Target: cobalamin biosynthesis protein from Gluconobacter wancherniae.

Target sequence: MIIAGIGCRPDAAAEAVVRLVRLSTGVAGQKLDAIAVPYFRYPNAMLALASKQLGVEIICISANALAARQAECPTRSELALRKTGYASVAEGCALAGAGTNSVLVLHRQDGDGVTCALAKCATDEGKKS

Starting minibinder sequence: MSLKEKIKKVAEEKASNEETFLEDFAKIERFFFRMARGNDELEEELEEILQEFFKEFLKKRNQ

Structure prediction before any mutation:
């Protein structure tokens, strides 16, 4: 299961979200299963439209789930921290959306007021023979 | 009927088509946030208001 975590300004365009998610999944060679968005930015029509255009569901990431994964995020933004209280929104949402043992597949990408990161559930790629 | 009332009526009719509603509401969201750019307090207040409106319009579509 591949989850795209989304960070965005409130004035971001739905097209910008779709474009960055498609670029990110293309770079990673992965099929998208859902987008994960932060609780403070959803619900709104922009993200709902992006989800519909991507053909996937939205996972709304709670404050507790987002906070729990911050220490694991490799990319930090001081602007995001000041504006939202979280230094790593896209990466945190991706990890939280993919589950408690998830790992990042693609670190934060940026474009047109949007950030995107990809995470996968550890059991999908777990150790086996 | 006033212009304001005519606009409201058209918006309610368009809200019955999900994709058209999302497209139009997203344009409304962007319009207001672009006007509020540079004023963090206004941006925060607008986001709360617009999220409430979006929730209410979704509820009415499901009735």

All structures and binding outcomes here were predicted by computation, and none was checked by experiment.

## Mutant 1: E23D+Q51L

In the starting binder, the first parent, E23 on helix 2 rested against target L49, while Q51 on helix 3 hydrogen-bonded to the backbone of target F40 and touched P43. Once E23D+Q51L was introduced, predicted binding became far weaker, and the parent was kept. The mutant could not be placed reliably on the target, so neither the shorter acid nor the loss of the amide could be singled out.

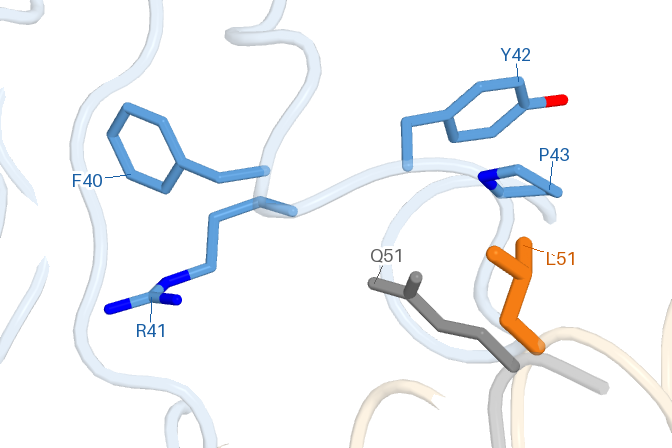
Q51L beside target F40, R41, Y42 and P43, with the old side chain gray, the new one orange and target residues blue. Dashes in these pictures mark polar contacts in a single prediction; the text follows the consensus of the predictions, so the two can differ.

## Mutant 2: F25Y+Q51V

Binder F25 on helix 2 lay against target A45, and Q51 met target F40 and P43. The F25Y+Q51V mutant's predicted affinity stayed about level with that of the parent, which was retained. Y25 still covered A45, and V51 touched P43 without the hydrogen bond to F40. Contacts with target K52 and packing on R41 also disappeared. These interactions may have been dispensable, or the tyrosine may have compensated.

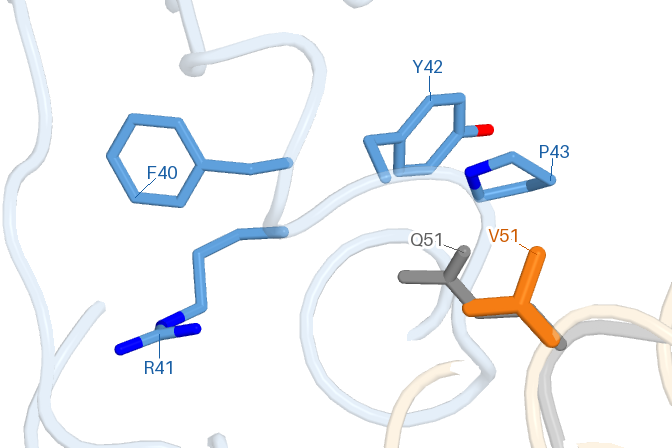
Q51V beside target F40, R41, Y42 and P43.

## Mutant 3: R37Y+Q51I

Binder loop residue R37 formed a salt bridge with target D11 near the like-charged R9, and Q51 bonded to the target's F40 backbone. R37Y+Q51I worsened modelled binding and was dropped. Y37 leaned on target R9 and I51 on P43, while contacts with target K52 and M46 were lost. Giving up the salt bridge and hydrogen bond together may have outweighed any relief from repulsion.

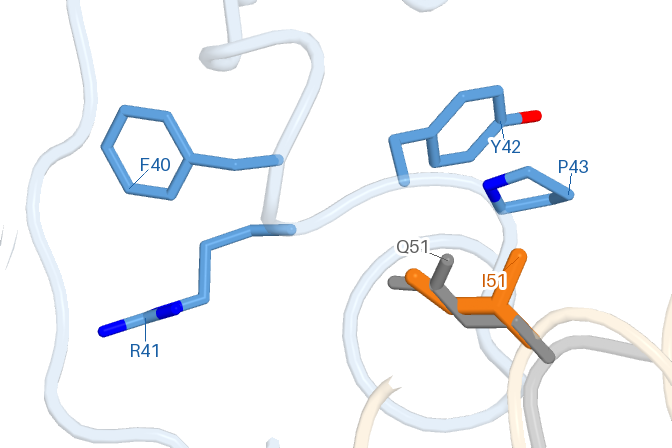
Q51I with target F40, R41, Y42 and P43.

## Mutant 4: E47D+F54W

On binder helix 3, E47 packed and formed a salt bridge with target R41, and F54 covered target P43, N44 and A45. After E47D+F54W, the binder showed a large loss in predicted affinity, so the parent stayed. D47 kept the bridge but not the packing, and W54 touched the same residues as before. The acid's shorter reach or the ring's extra bulk could have been responsible.

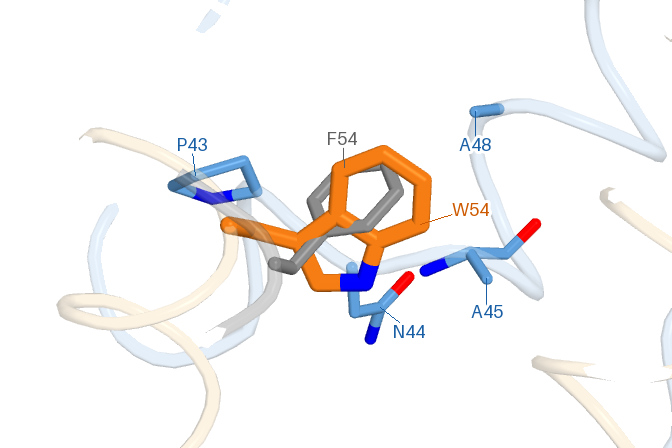
F54W with target P43, N44, A45 and A48.

## Mutant 5: M1Q

M1, at the binder's N-terminus, had no lasting contact with the target. With M1Q, the binder was predicted to grip better, and it became the parent. Q1 made no steady contact either. Binder E18 and E19 let go of target K52, and binder A26 of target M46, but these losses did not explain the gain.

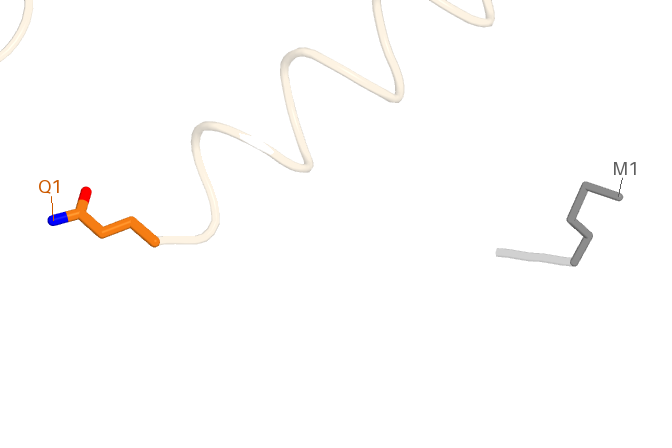
M1Q, with the old binder overlaid on the new pose and no target residue near enough to draw.

## Mutant 6: F54N

In this parent, F54 lay across target P43, N44, A45 and A48. Once F54N was introduced, the design became a much weaker binder in the prediction and was discarded. N54 reached only P43 and N44. A small polar amide probably could not replace the ring's broad nonpolar contact with the two alanines.

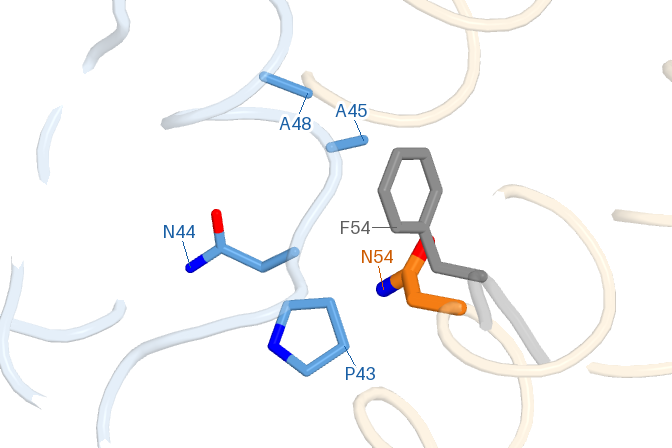
F54N beside target P43, N44, A45 and A48.

## Mutant 7: K8R+R34K

Neither K8 on binder helix 1 nor R34 on helix 2 touched the target consistently. The K8R+R34K mutant's computed affinity rose above the parent's, and both mutations were carried forward with M1Q. The new side chains kept their positive charge and also lacked steady contacts, leaving no direct explanation at the interface.

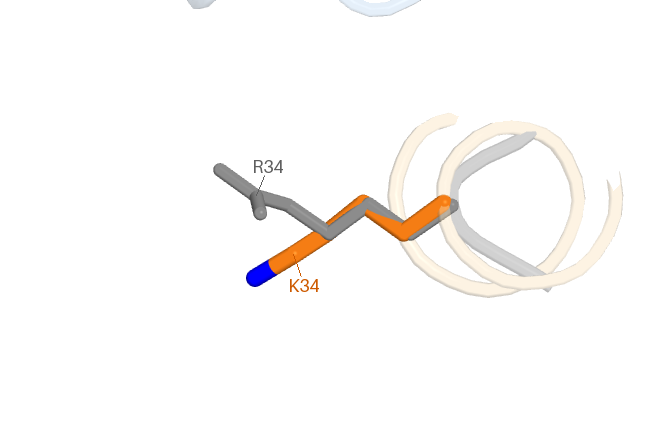
R34K, with no target residue close enough to show.

## Mutant 8: E43D

E43 on binder helix 3 formed a salt bridge with target R9. E43D left predicted binding about where it was and was not adopted. The shorter D43 had no stable partner on the target, suggesting that this bridge contributed little.

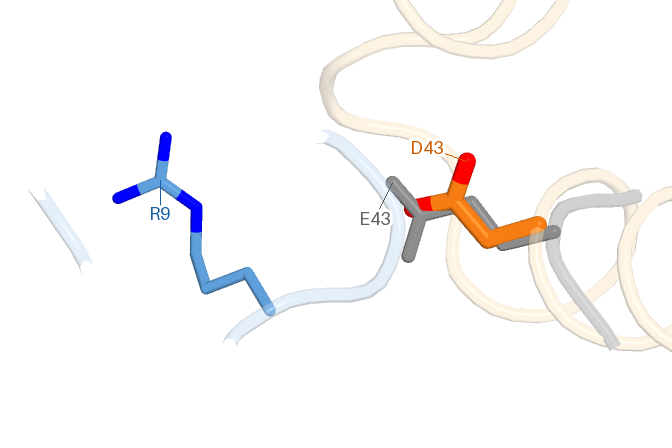
E43D with target R9.

## Mutant 9: R30D+F54K

Binder R30 on helix 2 touched target A13, and F54 covered target P43 through A45. After R30D+F54K, predicted affinity fell far below the parent's, and the pair was dropped. No dependable bound arrangement emerged. Losing the ring was a plausible cause, given F54N, although the charge reversal at position 30 could also have contributed.

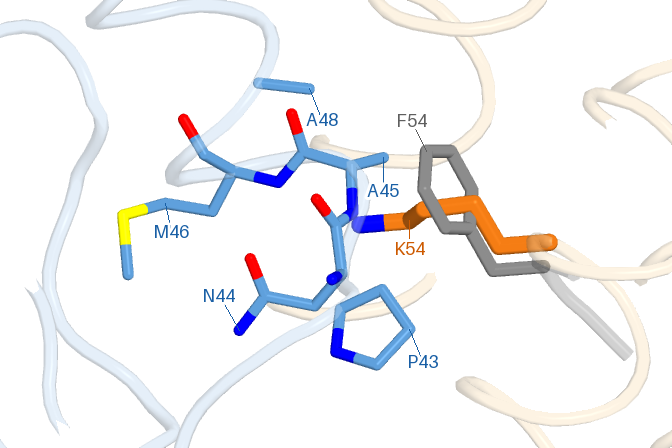
F54K overlaid on the parent's pose, with target P43, N44, A45, M46 and A48.

## Mutant 10: F25S+E47I

Binder F25 sat against target A45, and binder E47 paired with target R41. With F25S+E47I, the modelled grip was far worse, and the parent stood. S25 only grazed A45, while I47 contacted target P10 instead of R41. The lost aromatic packing, the lost salt bridge or both probably accounted for the drop.

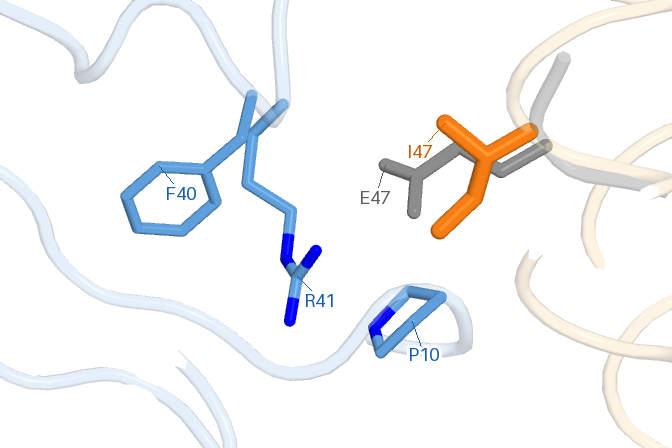
E47I among target P10, F40 and R41.

## Mutant 11: A26R+Q51F

Binder A26 on helix 2 nestled against target A45, and Q51 engaged target F40 and P43. Once A26R+Q51F was introduced, expected binding became far weaker, and neither mutation was kept. The complex was too uncertain to assign contacts. Both side chains had grown, so crowding was plausible, especially where arginine replaced a closely packed alanine.

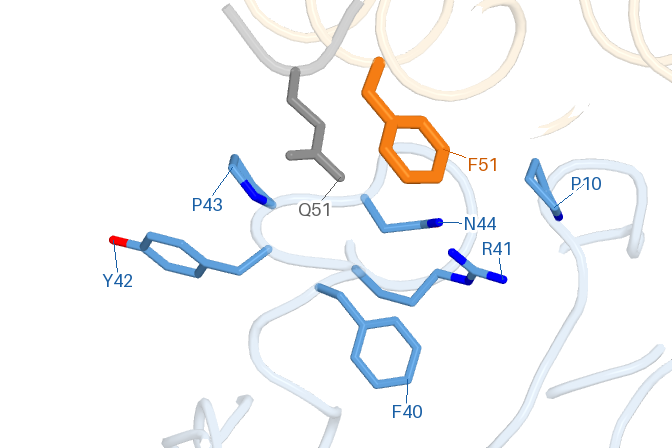
Q51F with target P10, F40, R41, Y42, P43 and N44.

## Mutant 12: R30N+F54Y

In the parent, R30 leaned on target A13 and F54 on target P43 through A45. The R30N+F54Y mutant's predicted affinity roughly matched that of the parent, which remained in place. N30 hydrogen-bonded to the backbone of target D11, Y54 preserved the ring's contacts, and binder L22 gained contact with A45. Tyrosine seemed a workable substitute, probably because it resembles phenylalanine in shape.

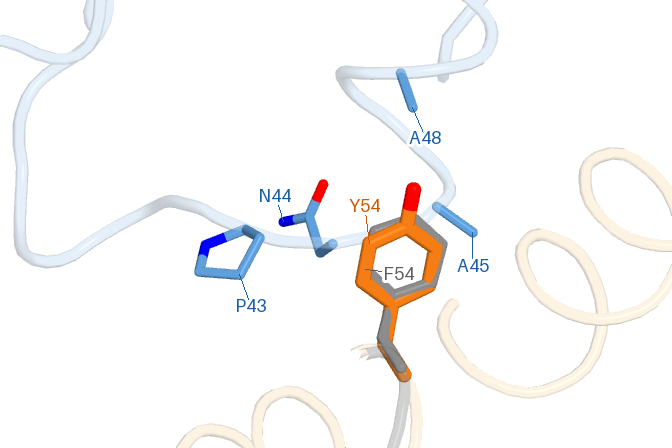
F54Y beside target P43, N44, A45 and A48.

## Mutant 13: E18K+F33Y

Binder loop residue E18 had no persistent target contact, while F33 on helix 2 lay over target P10 and D11. E18K+F33Y improved predicted binding and gave the new parent. K18 stayed free of steady contacts, and Y33 still covered P10 and D11. Binder E47 gained packing on P10, though binder E43 came near the like-charged D11. A subtle change in fit may have helped, but neither mutation could be credited separately.

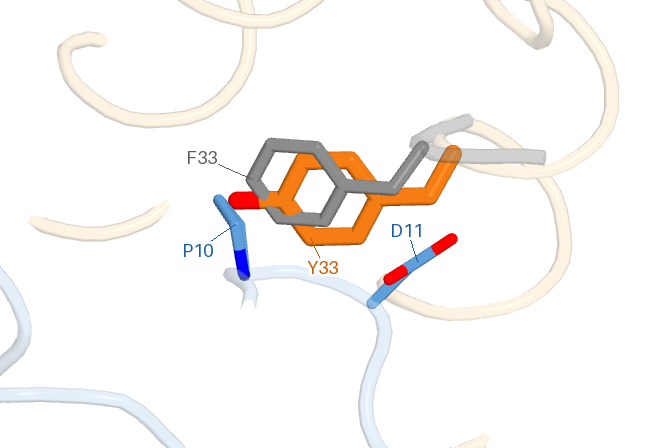
F33Y with target P10 and D11.

## Mutant 14: F25L

Binder F25 still had target A45 as its only partner. After F25L, the binder showed a large loss in computed affinity, and the mutation was rejected. L25 also touched A45, while binder R37 approached the like-charged target R9 and binder E47 regained packing on target R41. These contacts did not clearly explain the loss. Together with the tyrosine and serine mutants, however, it suggested a preference for a flat aromatic ring.

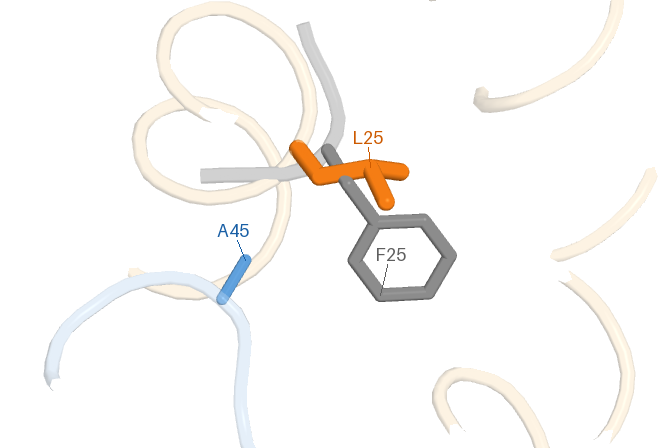
F25L beside target A45.

## Mutant 15: L22I+E29R

On binder helix 2, L22 contacted target A48 and L49, while E29 lay against target N44 and A45 and hydrogen-bonded to the A45 and M46 backbone. With L22I+E29R, the predicted grip was far poorer, and the parent was kept. I22 retained leucine's contacts. R29 bonded instead to target N44 and the P10 backbone, close to the positive R41, and binder E43 lost its contacts. Arginine was the likelier cause, since its side chain cannot accept hydrogen bonds from backbone amides at the start of a helix as glutamate can.

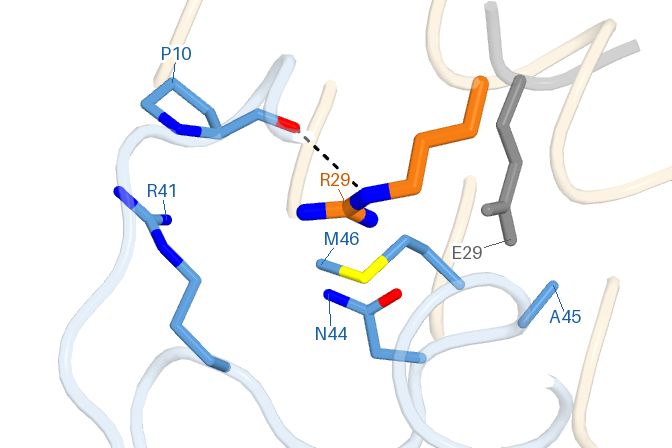
E29R among target P10, R41, N44, A45 and M46.

## Mutant 16: E23L+F54M

Binder E23 touched target L49 and by now formed a salt bridge with K52, while F54 covered target P43 through A45. Once E23L+F54M was introduced, predicted binding weakened, and the pair was dropped. L23 kept the L49 contact without the bridge, and M54 reached the ring's former partners. Either the missing charge pair or methionine's greater flexibility could have mattered.

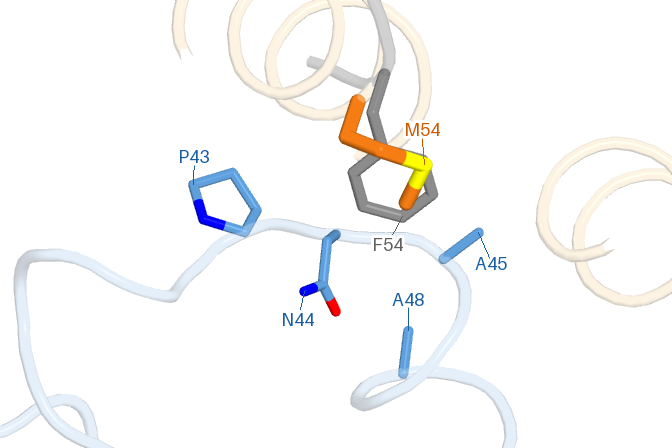
F54M with target P43, N44, A45 and A48.

## Final design

The best design carried M1Q+K8R+E18K+F33Y+R34K and was predicted to bind far better than the start, with a confidently modelled interface. Of the new residues, only Y33 steadily touched the target.

Final sequence: QSLKEKIRKVAEEKASNKETFLEDFAKIERFFYKMARGNDELEEELEEILQEFFKEFLKKRNQ

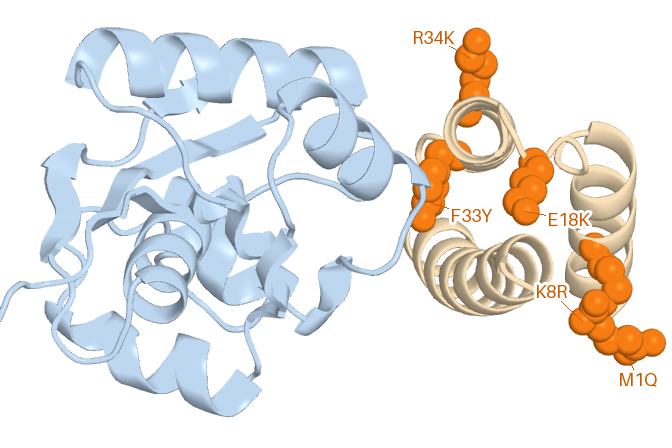
The final complex, with the target pale blue, the binder pale orange and side chains differing from the start as orange spheres.

## What the target wanted from a binder

The predictions favored binder helices 2 and 3 packed around target P43 through L49. The clearest preferences, each supported by a single mutation, were for aromatic rings at binder positions 25 and 54, both against target A45. Phenylalanine served at both, and tyrosine was tolerated in double mutants. The best model also had a small A26 against A45, a hydrophobic L22 on target A48 and L49, and an aromatic Y33 over target P10 and D11.

Among polar contacts, the predictions favored an acceptor such as binder E29 facing the target's A45 and M46 backbone, and glutamates at binder positions 47 and 23 reaching target R41 and K52, though none was tested alone. Binder Q51 bonded to the target's F40 backbone, but valine was tolerated alongside F25Y. The bridge from binder E43 to target R9 appeared dispensable, and that from binder D40 to target K83 went untested.

The predictions argued against leucine at binder position 25 and asparagine at 54. Less directly, they disfavored other nonaromatic residues at either site, tryptophan at 54, arginine at 26 or 29, larger hydrophobic residues at 51, and shortening or removing the acids at 23 and 47.